Reading the interface between a minibinder and DegA

The binder covers a broad surface of the HTH-type transcriptional regulator DegA, made up of helices, strands and the loops between them. Leucine, phenylalanine and proline side chains lie there among arginines and acidic residues. The binder has 80 residues and meets this surface mainly through two helices.

Target sequence: MTRQTRRLPGRRPTLDDVARGSGVSKSTVSRVINGEDKVRAEVVERVREVIAELGYVPNSAARQLVTRRNNAIAVVASQPQNRLFIDPFFDLHLRGIRKELVAHGAQPVLLFLEEPEEYPRVGDFLGGGHVDGALLFSLRADDPLPGMIDRLGLPAVFGGRPMLRDGEPVHDRVFVDADNRGGAREAVRHLLALGRQRVATITGPVEREASAFDRLDGYRDLLPDAPPRMIEHSDYTRHGGVTAMTALLDRCPDLDAVFVASDLMASGALQVLRERGRRVPDDVAVVGFDDLTPIAEHTDPPLTTVHQDIEGMGRLMARLLFSTEDLADAGARGTGSLPSSVVTPTRLVVRQSA

Starting binder sequence: MKYKDLGYSKSELEFMLEIAQLNEKQLQEKIEEKQEEAETGSNPYYVKEQLENFVEILEEYLEDTQDLIEEAEEAIEALS

Here is the predicted structure of the unmutated complex.
Amino acid sequence: MTRQTRRLPGRRPTLDDVARGSGVSKSTVSRVINGEDKVRAEVVERVREVIAELGYVPNSAARQLVTRRNNAIAVVASQPQNRLFIDPFFDLHLRGIRKELVAHGAQPVLLFLEEPEEYPRVGDFLGGGHVDGALLFSLRADDPLPGMIDRLGLPAVFGGRPMLRDGEPVHDRVFVDADNRGGAREAVRHLLALGRQRVATITGPVEREASAFDRLDGYRDLLPDAPPRMIEHSDYTRHGGVTAMTALLDRCPDLDAVFVASDLMASGALQVLRERGRRVPDDVAVVGFDDLTPIAEHTDPPLTTVHQDIEGMGRLMARLLFSTEDLADAGARGTGSLPSSVVTPTRLVVRQSA
Amino acid sequence: MKYKDLGYSKSELEFMLEIAQLNEKQLQEKIEEKQEEAETGSNPYYVKEQLENFVEILEEYLEDTQDLIEEAEEAIEALS
């Protein structure tokens, strides 16, 4: 018997639920929770059993949504594969988030989520009443965190467009992301304007990350007939850029341009082009994405790339979260509007690689 | 932010303190891991610099957690 589940709103067990399950008054349940010694041992045992069965967490979480009592915000970084730590994206994003939270008088609490076994601990923290909301970023397609947030009823803003594994949007989420598709179109348009005709791309992990999916869509917007051999999927790492560029050159030795979906991968691609004797931009033009200045200004040659304001996106996530919380604090159920998701602009920064 | 001004019970503060101390340990371990990785001798120069930048921001978040711990401890003491 398959149960059709529509989007289920998060529902937390309440003190009333524990009282009903235990067969005692809410006052008695409260006394057990607070450790008062005037309750018979058999009642204590039954109440604790019901608490465990229901997964009840003391009522501080419900009070927090109404009162903003903790003044603390969880910052949840989902980082499988640790390799993303050397990408400056994460430190810039975290810096923007922290600056804005502190400016609002909120205490940031950073939680890493690297392994599936950690999801229960993160869920316990988020549901334990310690934070008034959450900012979550670097999620994979089909990540369980959005569903957990819904069940907890916790105000949340996402860094990056949440997506399903097939690239489809996850509706009813507030997010901040760059215009990845539009920025990729501008990168490819630039290569075409230079007269390049055999334009390849090295993508990020398109099955796992919305930015990679959307950047490939941007490439395809201008080159819908590009054959599969001109598209090489990679992983947002420098080494992935080395491997992908090698594969492209072996397969398509006459390519005259490549759009590389991150500066870090582009640094690896440039290494391969140099080793293979290809002059950049003369033989092969290269455009990256991110505008990570420690990389883009110091590659050989300096990298033409798509700028995104990564620190500013982090600040905007926090601003959107406070807009949501302000509406809840007004006590107006359904009378205020939720903030809209924001797609931030990008711009092409021309250097010497294209 | 002052926890003693927000009306928490002692049991609420003790739970908050326990979770914050676990988070502090997690941050300390990650900082040590990335500092050691940055000191590995084979890294290209820009990788070492990026790991050091990342440690810097983690240390700021660690300080935030330590401030939370101190405030919880002070609030618990005030209720004693």

All structures and binding outcomes here come from computational prediction, and none has been measured. Each mutant is made from the running best, initially the starting binder, and compared with it. Swaps always refer to binder residues.

Mutant 1. L27, in the binder's first helix, rests against target L110. What does L27Q do to predicted binding?

Result: It is greatly reduced, and L27 stays. The mutant cannot be placed on the target with confidence, so there are no new contacts to inspect. Glutamine is close to leucine in size, which suggests that the trouble lies in bringing a polar amide against a hydrophobic side chain.

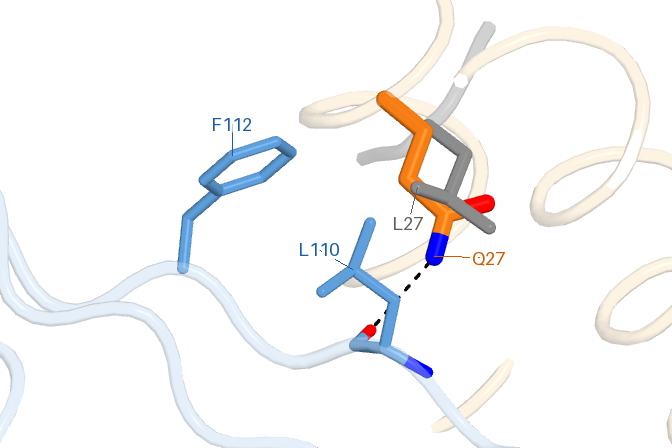
L27Q near target L110 and F112, with the old side chain in gray, the new one in orange and target residues in blue. Only one of the repeated predictions is pictured each time, with dashes for its possible hydrogen bonds; the text follows the consensus of the predictions, so the two can differ.

Mutant 2. Y46, in the binder's second helix, lies against target R238 and forms a hydrogen bond with it. How does Y46L fare?

Result: The mutant is predicted to bind much more weakly and is set aside. No reliable bound arrangement emerges. Leucine is hydrophobic but lacks tyrosine's broad ring, reach and hydroxyl group, any of which may matter here.

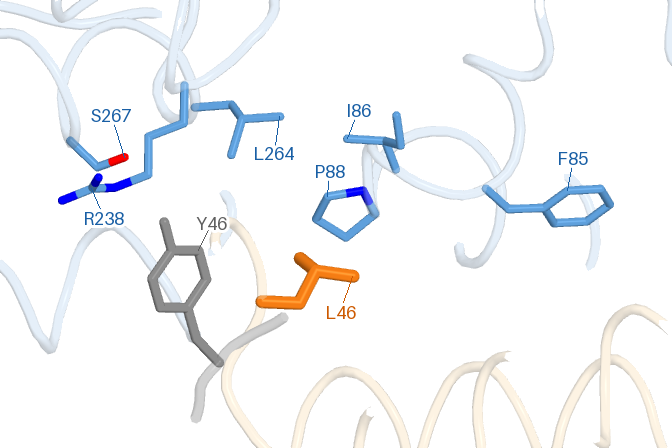
Y46L among target F85, I86, P88, R238, L264 and S267.

Mutant 3. The swap L27R puts a long, positively charged side chain in place of the leucine touching target L110. What follows?

Result: Predicted binding falls sharply, and the starting binder remains the running best. The mutant's position on the target is uncertain. Taken with L27Q, this suggests that the site suits a nonpolar side chain, since polar and charged groups pay a cost when shielded from water.

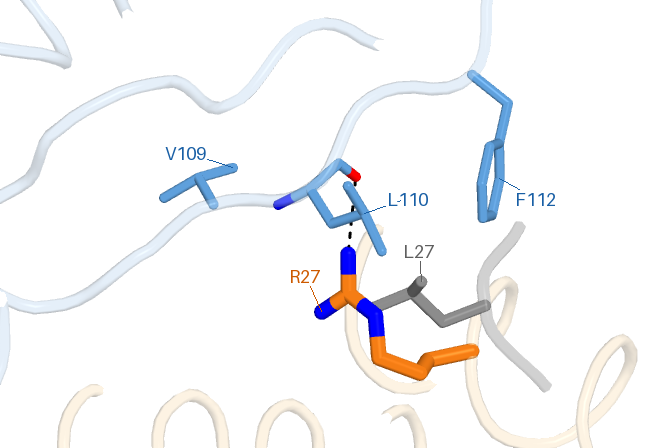
L27R beside target V109, L110 and F112.

Mutant 4. K34, in the binder's first helix, leans on F85 in a target loop. What is the effect of K34L?

Result: Predicted binding is improved, and K34L enters the running best. L34 also meets F85, plausibly offering the ring a nonpolar neighbor without lysine's charge. Elsewhere, binder P44 gains contact with target R238, binder Y46 shifts its packing from R238 to target S267 and I295, and binder K30 leaves F85. These adjustments may contribute too.

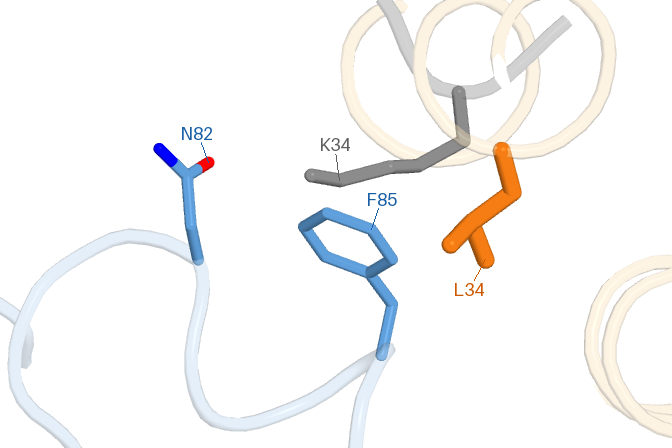
K34L with target N82 and F85.

Mutant 5. In the second helix, binder N53 has a backbone hydrogen bond with target R95. Binder Y61 nestles among target L94, R98, P108 and L110, and hydrogen bonds to the backbone of L94 and R98. What happens with N53D/Y61Q?

Result: The pair is predicted to bind far more weakly, and neither swap is kept. There is no dependable model of the complex. Removing a well-surrounded aromatic ring is a likely cause, although this mutant cannot separate that from the new charge at position 53.

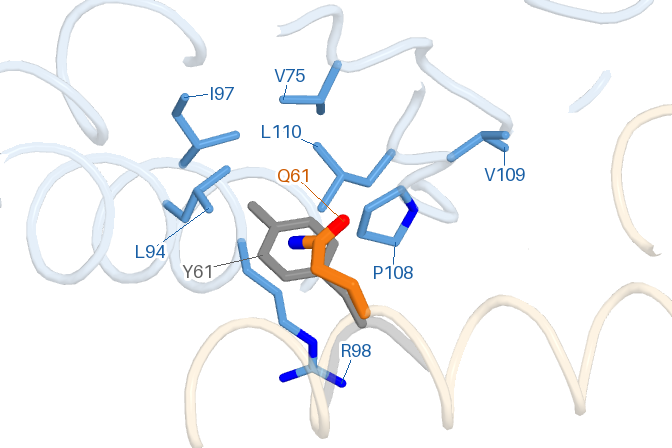
Y61Q, laid onto the earlier design's pose, with target V75, L94, I97, R98, P108, V109 and L110.

Mutant 6. Y61E alone replaces the same tyrosine, whose neighbors include target L94 and the positively charged R98, with an acidic residue. How does predicted binding respond?

Result: It drops steeply, so Y61 stays. The binder finds no convincing placement. Glutamate could in principle pair with arginine, but it probably cannot replace a ring that fills a largely hydrophobic site and carries a hydroxyl to the target backbone.

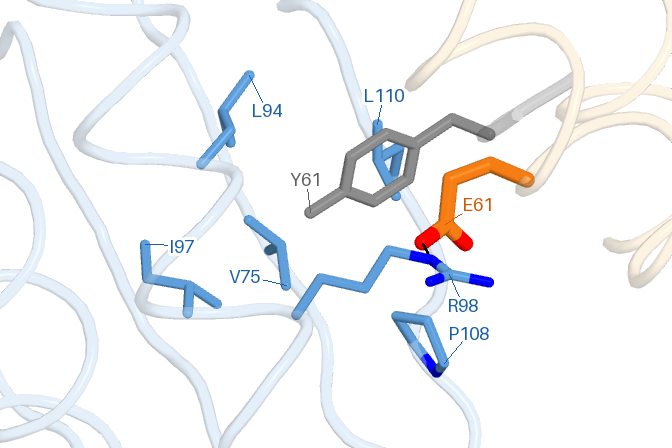
Y61E among target V75, L94, I97, R98, P108 and L110.

Mutant 7. Binder L34 touches target F85. What comes of L34M, which introduces a longer, more flexible nonpolar side chain?

Result: Predicted binding is essentially unchanged, and the running best keeps L34. M34 has no consistent partner on the target, and binder L51 also loses contact with F85. Since these losses cost so little, the earlier benefit of K34L may owe more to removing lysine than to a precise leucine fit.

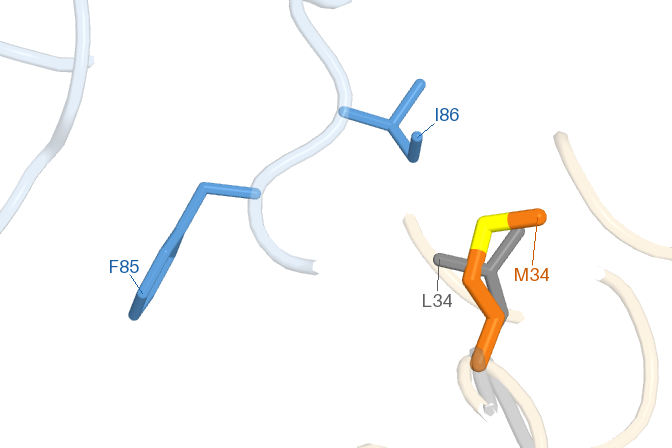
L34M next to target F85 and I86.

Mutant 8. Binder E37, in the first helix, lies against target F85, while binder N53 has its backbone hydrogen bond with target R95. What does making both nonpolar with E37L/N53M do?

Result: Predicted binding is strongly reduced, and the pair is dropped. The modelled complex is too uncertain for contacts to explain why, and either swap or both could be responsible.

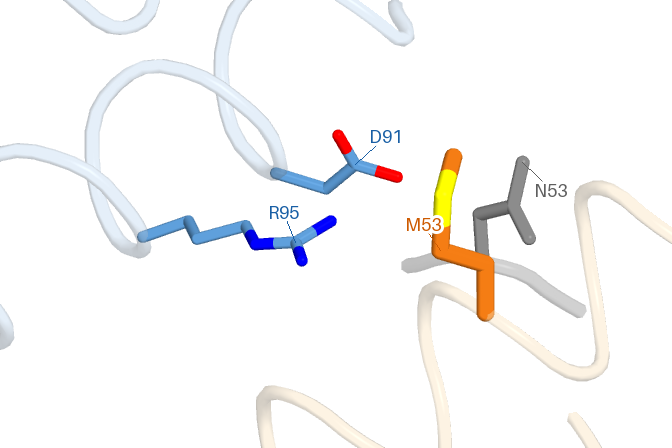
N53M with target D91 and R95.

Mutant 9. Q50, in the binder's second helix, touches target P88 and hydrogen bonds to target D91. How does Q50M compare with the running best?

Result: It is predicted to bind more tightly and is carried forward alongside K34L. M50 gives up the hydrogen bond, keeps P88 and reaches target L292, P294 and I295. A flexible nonpolar chain seems to suit this hydrophobic patch better than an amide. Binder I19 also gains target R121. The improvement comes despite binder L27, L51 and E56 losing their respective contacts with target L110, F85 and R95.

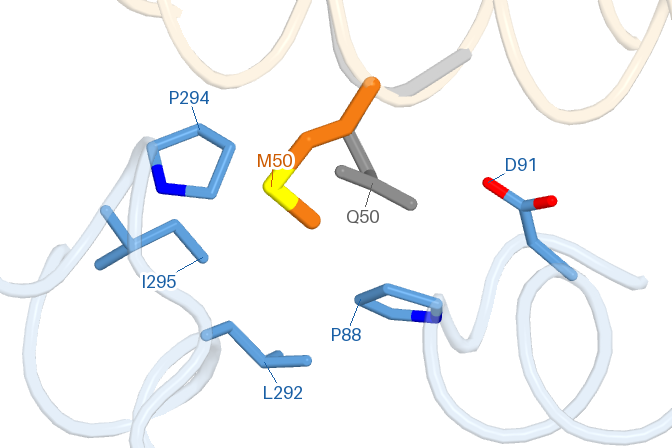
Q50M among target P88, D91, L292, P294 and I295.

Mutant 10. Binder Y46 now sits against target I295, H298 and T299. Binder D67, farther along the second helix, has no regular target contact. What is the outcome of Y46H/D67L?

Result: The mutant is predicted to bind much more weakly and is not kept. H46 retains I295 and H298 but loses T299, while L67 only grazes target Q107. Binder E37 regains target F85 and binder E56 its salt bridge to target R95, without making up the loss. A need for tyrosine's larger ring would fit both this and Y46L, but D67L may share the blame.

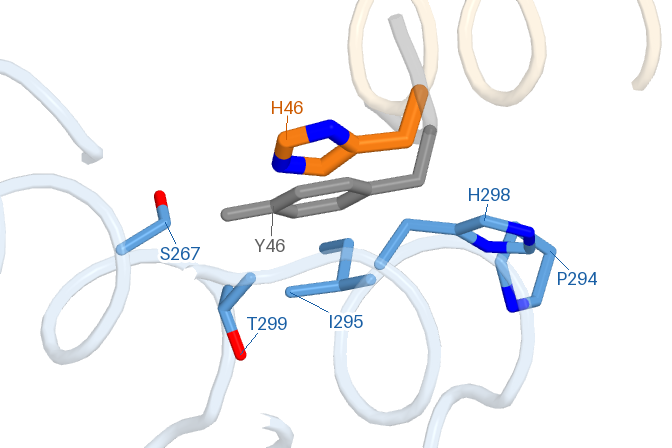
Y46H with target S267, P294, I295, H298 and T299.

Mutant 11. In the running best, binder E37 has no lasting target contact, and binder N53 keeps its backbone hydrogen bond with target R95. What should be expected of E37W/N53E?

Result: Predicted binding is greatly reduced, and both swaps are discarded. No trustworthy placement is available to explain the loss. Each mutant altering N53 has fared badly, but each carries another swap as well, so the importance of asparagine remains a suspicion.

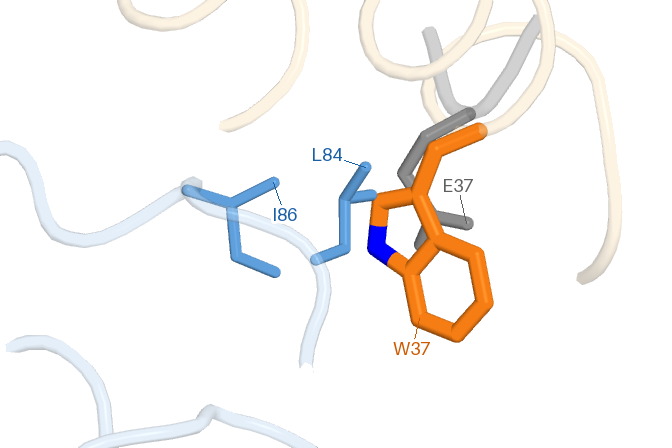
E37W, laid onto the earlier design's pose, near target L84 and I86.

Mutant 12. Binder M50 spans target P88, L292, P294 and I295. What does an aromatic ring do there, in M50F?

Result: The mutant is predicted to bind more weakly, so M50 stays. F50 holds only P88 from that patch. Binder F15 loses target H130 and binder F54 loses target F85, although binder N23 and L27 gain target L111 and L110, respectively. The rigid ring probably cannot follow methionine's path across the surface, suggesting that shape matters as well as hydrophobicity.

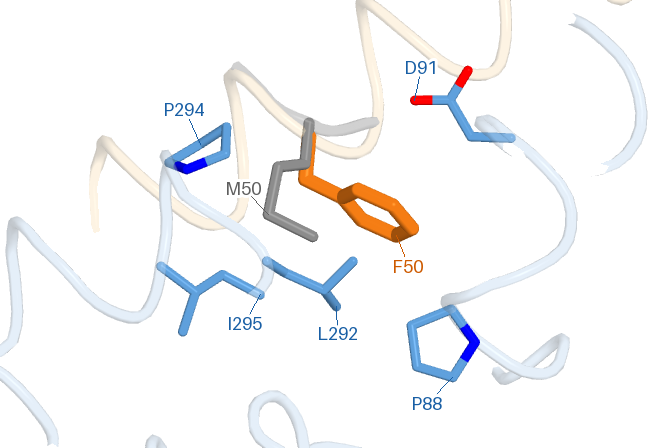
M50F among target P88, D91, L292, P294 and I295.

Mutant 13. S42, in the loop between the binder's helices, just brushes target R238. What does adding a negative charge with S42D do?

Result: Predicted binding stays about the same, and S42 is retained. D42 likewise only skims R238 and forms no salt bridge, which may be why the charge makes little difference. Elsewhere, binder L27 regains target L110, binder K30 hydrogen bonds to the backbone of target R83, and binder L68 loses target Q107.

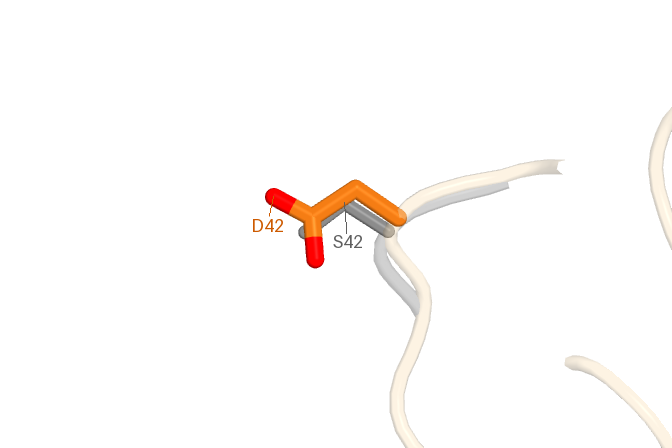
S42D, with no target residue near enough to be drawn.

Mutant 14. In the first helix, binder N23 makes only glancing contact with target V109, L110, L111 and R121, and binder L27 rests on target F112. How does N23A/L27I fare?

Result: Predicted binding is improved, and both swaps join the running best. A23 lightly touches L110 and L111, and I27 settles against L110. Binder E18 gains a salt bridge to target R121, binder I19 meets target L111, and binder Q26 hydrogen bonds to the backbone of target F112. Binder M50 and L68 lose target P294 and Q107, respectively. A smaller residue at 23 and a reshaped nonpolar one at 27 may seat the helix better on the target strand, but neither can be credited alone.

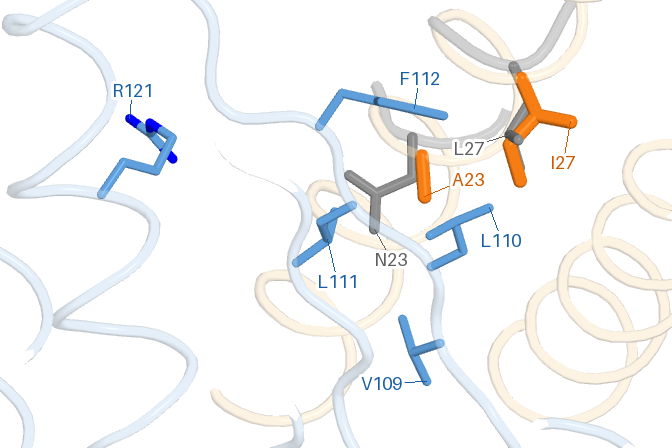
N23A/L27I along target V109, L110, L111, F112 and R121.

Mutant 15. A20, in the binder's first helix, makes no consistent contact with the target. What happens when A20F enlarges it?

Result: The mutant is predicted to bind more tightly and becomes the running best. F20 reaches target V109 and F125, probably covering hydrophobic surface that alanine is too short to meet. Binder E18 now also lies against target R121, and binder L68 recovers target Q107.

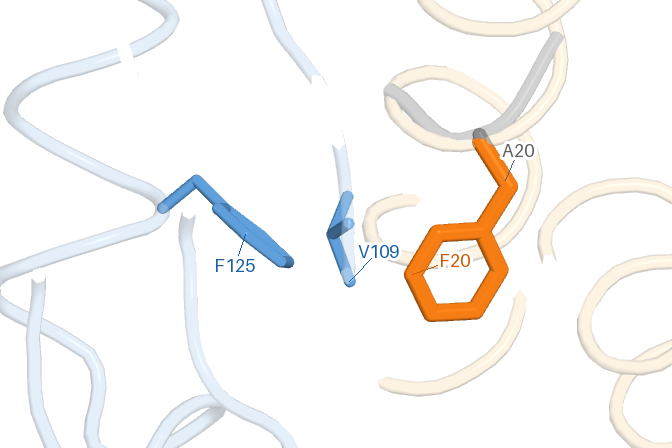
A20F beside target V109 and F125.

The best design overall carries A20F/N23A/L27I/K34L/Q50M. It is predicted to bind far more tightly than the starting binder, and its interface is modelled with confidence.

Final binder sequence: MKYKDLGYSKSELEFMLEIFQLAEKQIQEKIEELQEEAETGSNPYYVKEMLENFVEILEEYLEDTQDLIEEAEEAIEALS

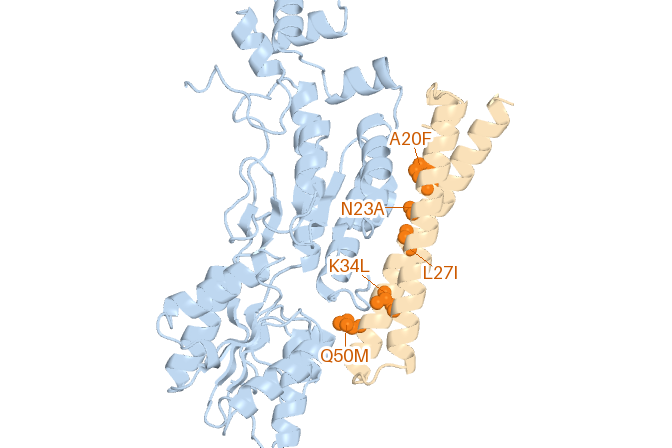
The whole final complex, with the target in pale blue, the binder in pale orange and side chains that differ from the start as orange spheres.

On the binder's first helix, the predictions favor a nonpolar face against target V109 through F112 and F125. That means phenylalanine at 20 beside I19, and alanine at 23 together with isoleucine at 27. At binder position 34, near target F85, leucine and methionine do about equally well, and leucine does better than lysine. Binder E18 and K30 add modelled salt bridges to target R121 and E114, though no swap tests them.

On the second helix, the predictions favor tyrosine at 46 against target I295, H298 and T299, flexible methionine at 50 by target P88 and I295, and tyrosine at 61 for both packing and hydrogen bonding around target L94 and R98. Binder F54 and I57 supply further hydrophobic contact, and binder E60 and D64 pair with target R98, all likewise untested.

The predictions argue against polar or charged residues at binder position 27, leucine at 46, phenylalanine at 50 and glutamate at 61. They also suggest caution at binder E37 and N53, where the evidence comes only from paired swaps.